# Tuning a nanobody against a bacterial Rieske domain-containing protein

The starting design is a nanobody that lays its CDR3 along a strand of its target, a bacterial Rieske domain-containing protein. All structures and outcomes here come from computation, not from laboratory measurement.

Target sequence: MAEFHKAAKTTDLEPGAIICVDVAGTRVALYNLDGEFYATSPSCTHIEADLSDGYIEDDEVVCPLHFASFNIKTGETTGPPADEDLTTYPVRVHGDDIEVEI

Starting nanobody: ELQLVESGGGLVQAGGSLTVSCAASGFAISRLNMGWSRQAPGKERELVAMILRGGIISYADTVEGRFTISRDNAKNTLYLQMNSLKPEDTAMYYCVALLLSESGSVKRSLTYWGQGTQVTVSG

Modelled complex:
Amino acid sequence: MAEFHKAAKTTDLEPGAIICVDVAGTRVALYNLDGEFYATSPSCTHIEADLSDGYIEDDEVVCPLHFASFNIKTGETTGPPADEDLTTYPVRVHGDDIEVEI
Amino acid sequence: ELQLVESGGGLVQAGGSLTVSCAASGFAISRLNMGWSRQAPGKERELVAMILRGGIISYADTVEGRFTISRDNAKNTLYLQMNSLKPEDTAMYYCVALLLSESGSVKRSLTYWGQGTQVTVSG
């Protein structure tokens, strides 16, 4: 049963930053893309690299180990070397809290 | 604040070599994941090489065997040695640095870019 859970404070995640946190037992990557927050599964699907070690370019997160990239809003891979999309999670802001539906 | 300044770009003939540099200030580069990205006219920026703070190095398939990333912690400078250059390597080359922090189970990265240095490969 999916519910919104507190994942982080808005002050924890400045624009252009990526944070990986535990949300109700699930690891989640959070992104601040120009003041809007997004959430995906945290692992590069090619080799289980943690996307919080990567960087944001435009609407994409780039894995630093194999240079795979994924659209942050949709989770879609932009091609090899990644062979599976990321899972995305709904995000909302409630007061100071970034909440993620899992 | 971390600042990154690239230099060393220029015009080179196909088959030639060139080294570009990225001087960092504000943080020791030994604490950063750093790399090089390039953007050719009309194309999206693409990452070509990374060196992680633990020393792991990765290259894009299109440059592996021809490009070498390295760093000099004493000079706080990142390098990209480019050999066997092709016209397809023509691009603006950007230094990228990732400032990483961890607190408990929380991992965080913040990205910094340089202004770029132009590499043009003719012939």

Numbering runs sequentially along each chain, without an antibody scheme. Binder K107 and S109 pair backbone to backbone with target C20 and I18, and K107 forms salt bridges with target D50 and D53. Binder CDR2 covers target P64, L65 and F67. From the framework, L47 and W113 lean on target Y55, while R45 makes a salt bridge with target E57.

Each mutant is built on and compared with the current lead, initially this design.

## L to V at position 98, R to Y at position 108

In CDR3, L98 rests on target G54 and Y55, while R108 touches target I19 and hydrogen-bonds to the D12 backbone. The modelled interface improves, and this mutant becomes the current lead.

V98 keeps the same partners, and Y108 lies against target L13, A17 and I19. Binder V96 also picks up target Y55, although S109 loses its bond to target G54. A ring plausibly suits the largely nonpolar patch around position 108, but neither mutation can be credited alone.

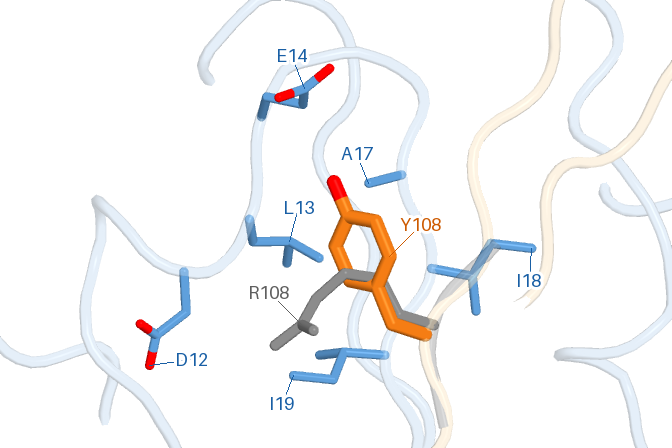
R to Y at position 108, with the old side chain gray, the new one orange and target residues, including L13, A17 and I19, blue. Here and below, any dashes link polar atoms that lie close in one sampled model; only those that persist from model to model count as bonds in the text.

## V to I at position 98, S to T at position 105

Binder V98 contacts target G54 and Y55. S105, also in CDR3, hydrogen-bonds to target D22 and, through its backbone, to R27. Predicted affinity is about the same, so the lead stays.

I98 keeps both contacts, while T105 retains only the R27 bond. The extra methyl groups seem tolerated, though opposing effects could be cancelling.

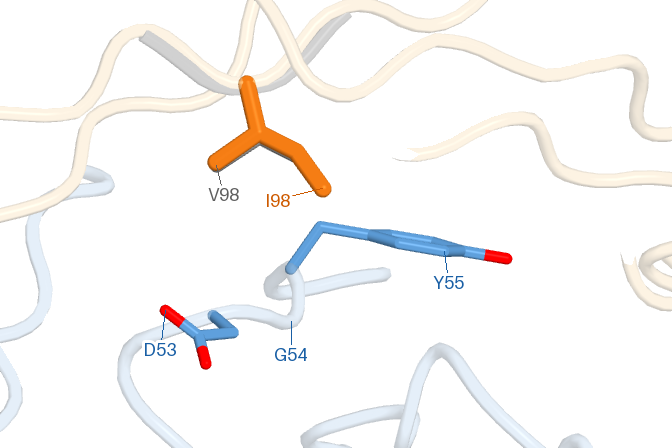
V to I at position 98, beside target D53, G54 and Y55.

## I to V at position 29

Binder I29, in CDR1, has no consistent contact with the target. The mutation is expected to make little difference and is not kept. V29 makes no steady contact either, which probably explains the indifference.

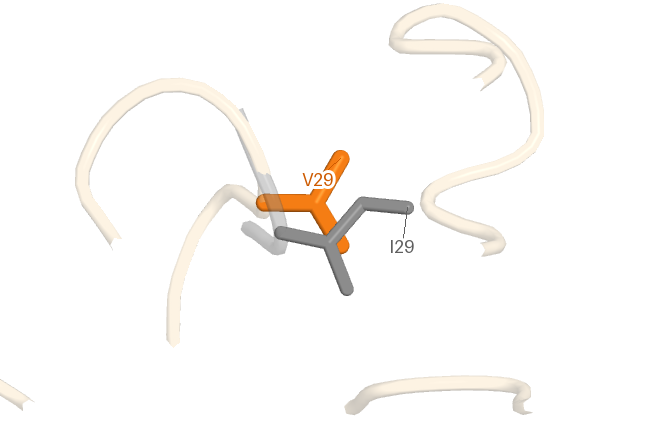
I to V at position 29, with no target residue near enough to draw.

## V to Y at position 98

Tyrosine replaces the binder valine that sits against target G54 and Y55. This mutant is expected to be a much weaker binder and is dropped.

It cannot be placed reliably on the target, so its contacts are unknown. Since leucine, valine and isoleucine all fit here, the likely problem is a rigid ring too large for the space.

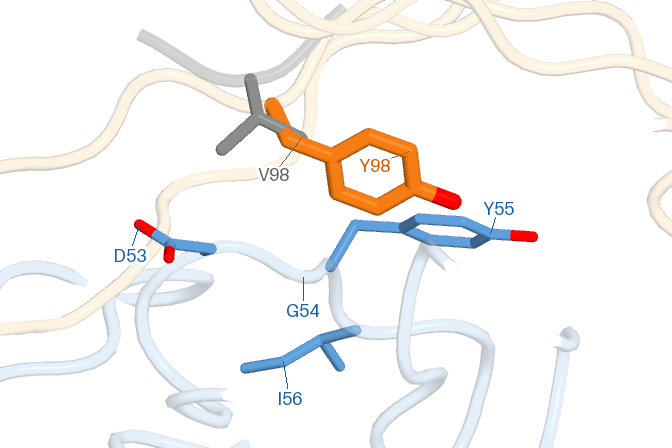
V to Y at position 98, overlaid on the lead's pose near target G54 and Y55.

## V to R at position 106, T to W at position 111

In CDR3, V106 lies on target I19 and V21, while T111 touches target Y55 and hydrogen-bonds to the target's I56 backbone. Predicted affinity decreases sharply, and the lead is unchanged.

No dependable binding geometry emerges. Arginine puts a charge against a hydrophobic patch, and tryptophan adds considerable bulk beside Y55. Either could be responsible.

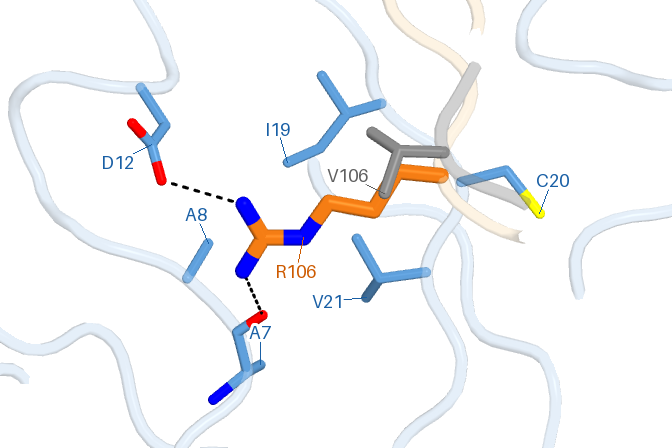
V to R at position 106, near target I19, C20 and V21.

## K to N at position 107

Binder K107 pairs with the backbone of target C20 and forms a salt bridge with target D50. The mutation is expected to hurt, so lysine stays.

The mutant's placement is uncertain. Asparagine could in principle keep the backbone bond, but it is short and neutral, which points to the loss of charge pairing as the cost.

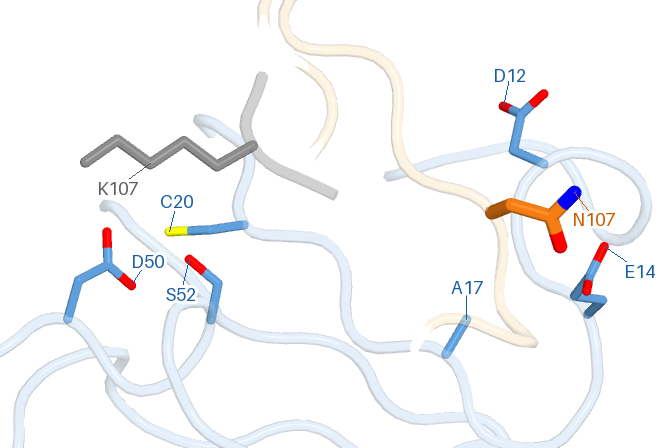
K to N at position 107, overlaid on the lead's pose near target C20, D50 and S52.

## Y to R at position 108, S to A at position 109

Binder Y108 covers target L13, A17 and I19. Its neighbour S109 hydrogen-bonds to the backbones of target I18 and S52. The modelled interface deteriorates badly, and both mutations are discarded.

There is no trustworthy complex to inspect. Arginine was compatible with docking in the starting design, so removing the serine hydroxyl may compound the loss of the ring, but the pair cannot separate these effects.

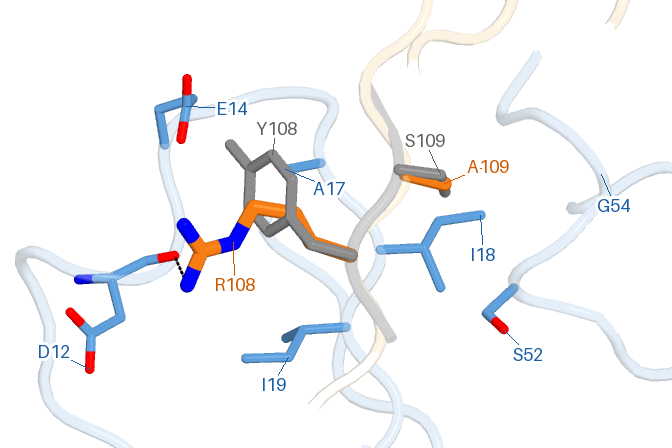
Y to R at position 108 and S to A at position 109, near target A17, I18, I19 and S52.

## V to M at position 106, T to W at position 111

Binder V106, on target I19 and V21, now becomes a longer nonpolar residue, while T111, on target Y55, again becomes tryptophan. A far weaker binder is expected, and the lead holds.

The model finds no convincing arrangement. Tryptophan is common to both pairs tried at these positions and is the natural suspect, although position 106 may also dislike long side chains.

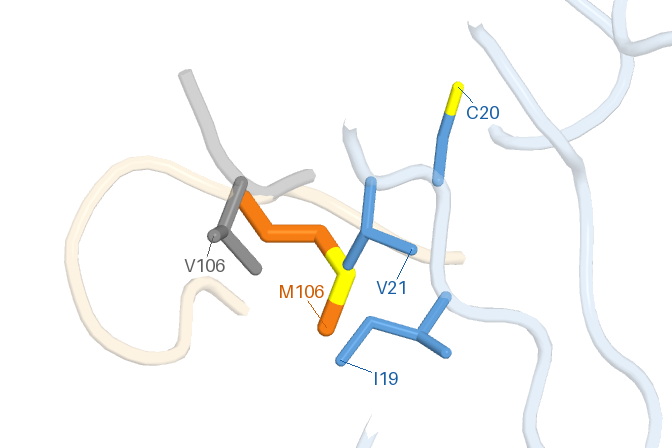
V to M at position 106, overlaid on the lead's pose beside target I19, C20 and V21.

## S to F at positions 58 and 109

In CDR2, S58 touches target L65 and F67 and hydrogen-bonds to the L65 backbone. Binder S109 bonds to target I18 and S52. Together the mutations are expected to hurt severely, and neither is kept.

How this mutant would sit is unresolved. Each site trades a small hydroxyl-bearing side chain for a large ring, so crowding and lost hydrogen bonds are both plausible.

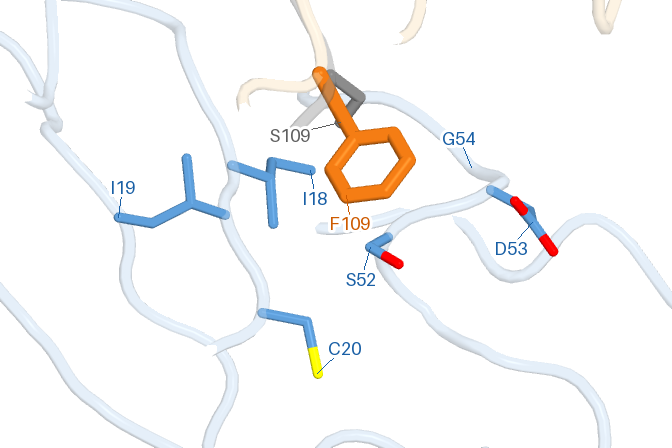
S to F at position 109, near target I18, S52 and G54.

## L to I at position 100

L100, in CDR3, only grazes target S52 and D53. Predicted affinity increases, making this mutant the current lead.

I100 settles against target D53, and binder K107 gains contact with target S52. Moving the side chain's branch nearer the backbone probably gives a closer fit without adding volume.

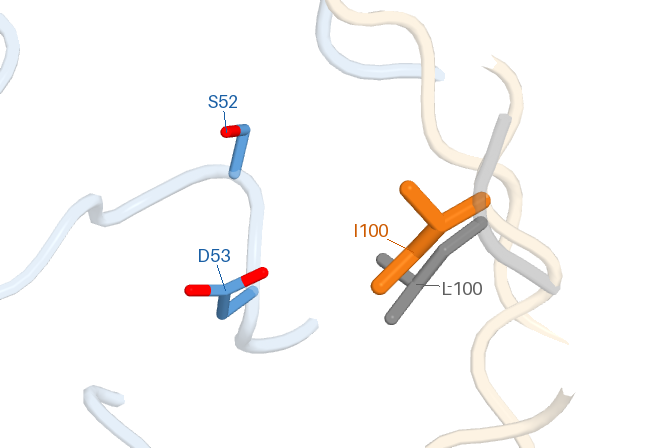
L to I at position 100, beside target S52 and D53.

## S to R at position 58, S to I at position 105

Binder S58 sits against target L65 and F67, and the backbone of S105 bonds to target R27. The mutant is expected to be a weaker binder and is set aside.

R58 and I105 preserve these interactions, including the hydrogen bond to L65, so the contacts do not explain the decline.

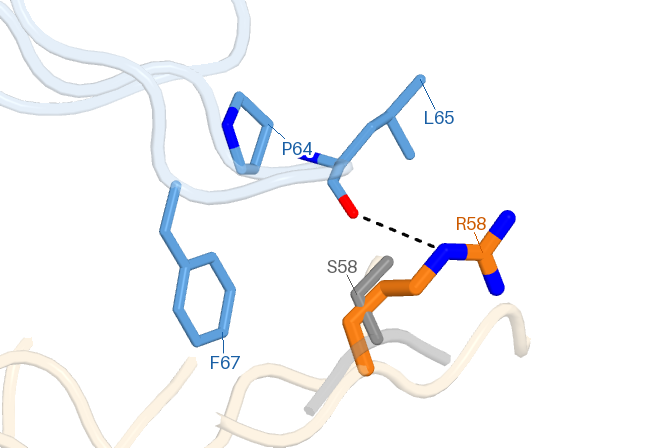
S to R at position 58, beside target P64, L65 and F67.

## M to I at position 50

M50, in CDR2, nestles against target P64 and F67. With isoleucine the modelled interface deteriorates, so methionine remains.

I50 reaches both partners, but binder L52 loses target P64 and binder S58 no longer packs against target L65. New hydrogen bonds, from binder S37 to target E57 and binder T111 to target G16, do not compensate. Flexible methionine may let CDR2 seat better than a branched residue does.

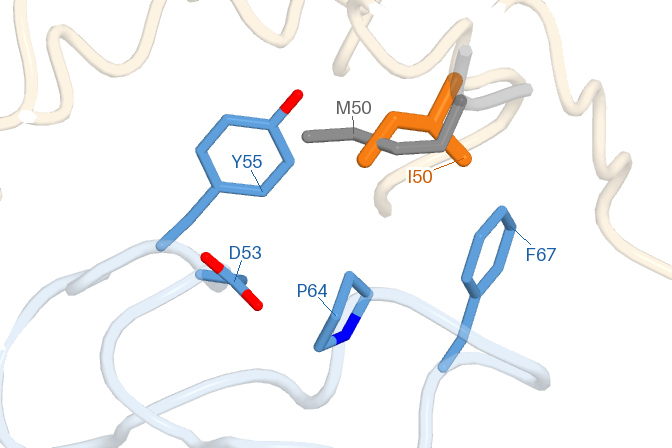
M to I at position 50, near target Y55, P64 and F67.

## S to A at position 109

Binder S109 pairs with target I18 through its backbone and reaches the target S52 backbone with its hydroxyl. Predicted affinity decreases when it alone is mutated, and serine is retained.

A109 keeps the I18 pairing and touches S52, but cannot hydrogen-bond through its side chain. This suggests that the hydroxyl itself matters, beyond serine's small size.

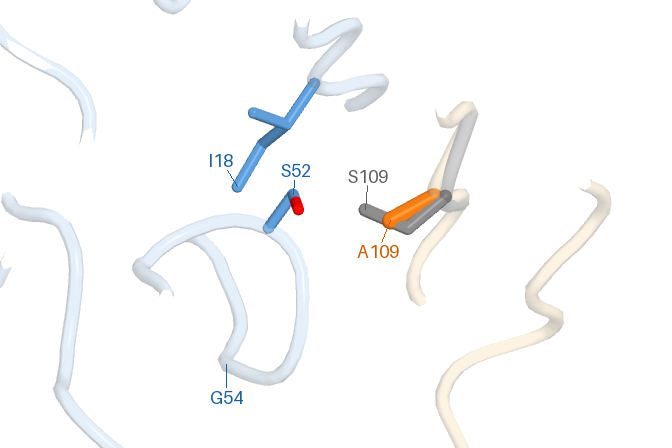
S to A at position 109, beside target I18, S52 and G54.

## T to I at position 111

In the current lead, binder T111 rests on target Y55. Predicted affinity is essentially unchanged, so the mutation is not carried forward.

I111 still meets Y55, while binder V96 loses that contact and binder S58 loses its hold on target L65. A larger, greasier side chain apparently brings no net benefit.

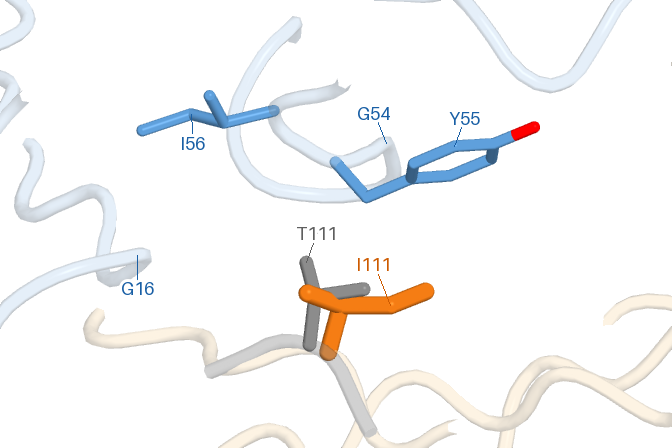
T to I at position 111, near target G16, Y55 and I56.

## I to Y at position 56, K to L at position 107

The binder's I56, in CDR2, just brushes target L65. K107 engages target C20 and S52 and forms salt bridges with D50 and D53. Predicted affinity decreases steeply, leaving the lead in place.

The mutant has no well-defined docking position. Leucine cannot form the salt bridges, consistent with the asparagine result, though the new tyrosine may add to the damage.

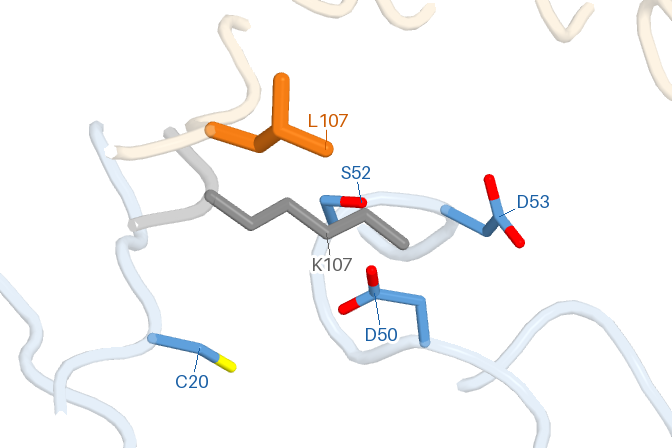
K to L at position 107, near target C20, D50, S52 and D53.

## T to A at position 111

Binder T111, against target Y55, is trimmed to a methyl side chain. This mutant is expected to be a stronger binder and becomes the current lead.

A111 still touches Y55, and binder V98 regains contact with target G54. A smaller residue may let the loop settle closer, which fits with isoleucine offering nothing and both tryptophan mutants faring poorly.

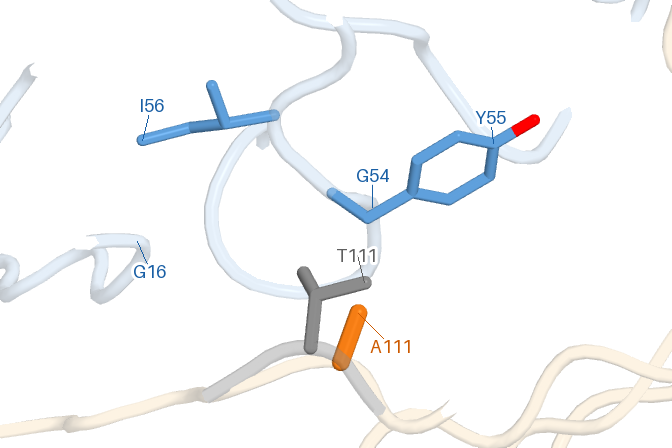
T to A at position 111, near target G16, G54 and Y55.

## The final design and what the target wants

The best design overall carries L to V at position 98, L to I at position 100, R to Y at position 108 and T to A at position 111, all in CDR3. It is expected to be a much stronger binder than the start, and its interface is modelled with confidence.

Final nanobody: ELQLVESGGGLVQAGGSLTVSCAASGFAISRLNMGWSRQAPGKERELVAMILRGGIISYADTVEGRFTISRDNAKNTLYLQMNSLKPEDTAMYYCVAVLISESGSVKYSLAYWGQGTQVTVSG

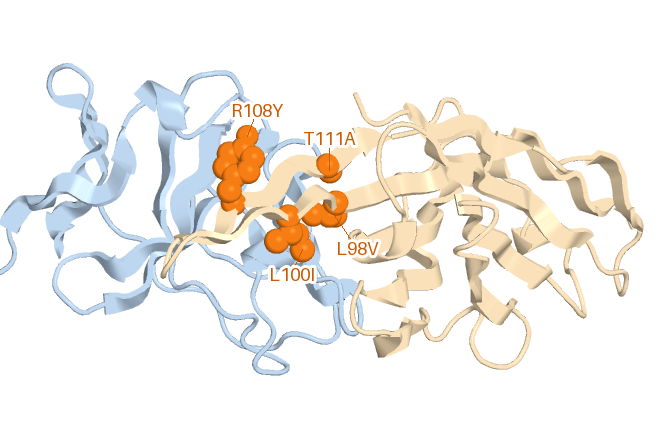
The whole final complex, with the target pale blue, the binder pale orange and side chains that differ from the start as orange spheres.

The predictions favor a CDR3 that pairs with the target strand at I18 and C20. Within it, they favor lysine at 107 for target D50 and D53, and serine at 109 for the target S52 backbone. Compact nonpolar residues suit the surrounding positions: valine at 98 and 106, isoleucine at 100 and alanine at 111. Tyrosine at 108, whose benefit was never isolated, ends up covering target L13, E14 and A17 and hydrogen-bonding to E14. In CDR2, the predictions favor keeping M50 and a small residue at 58 over target P64, L65 and F67, backed by framework contacts with target Y55 and E57.

They argue against removing the charge at binder position 107 or the hydroxyl at 109, and against isoleucine at 50 or tyrosine at 98. Bulky residues at 58, 106, 109 and 111 also look unfavorable, although that evidence comes only from paired mutations.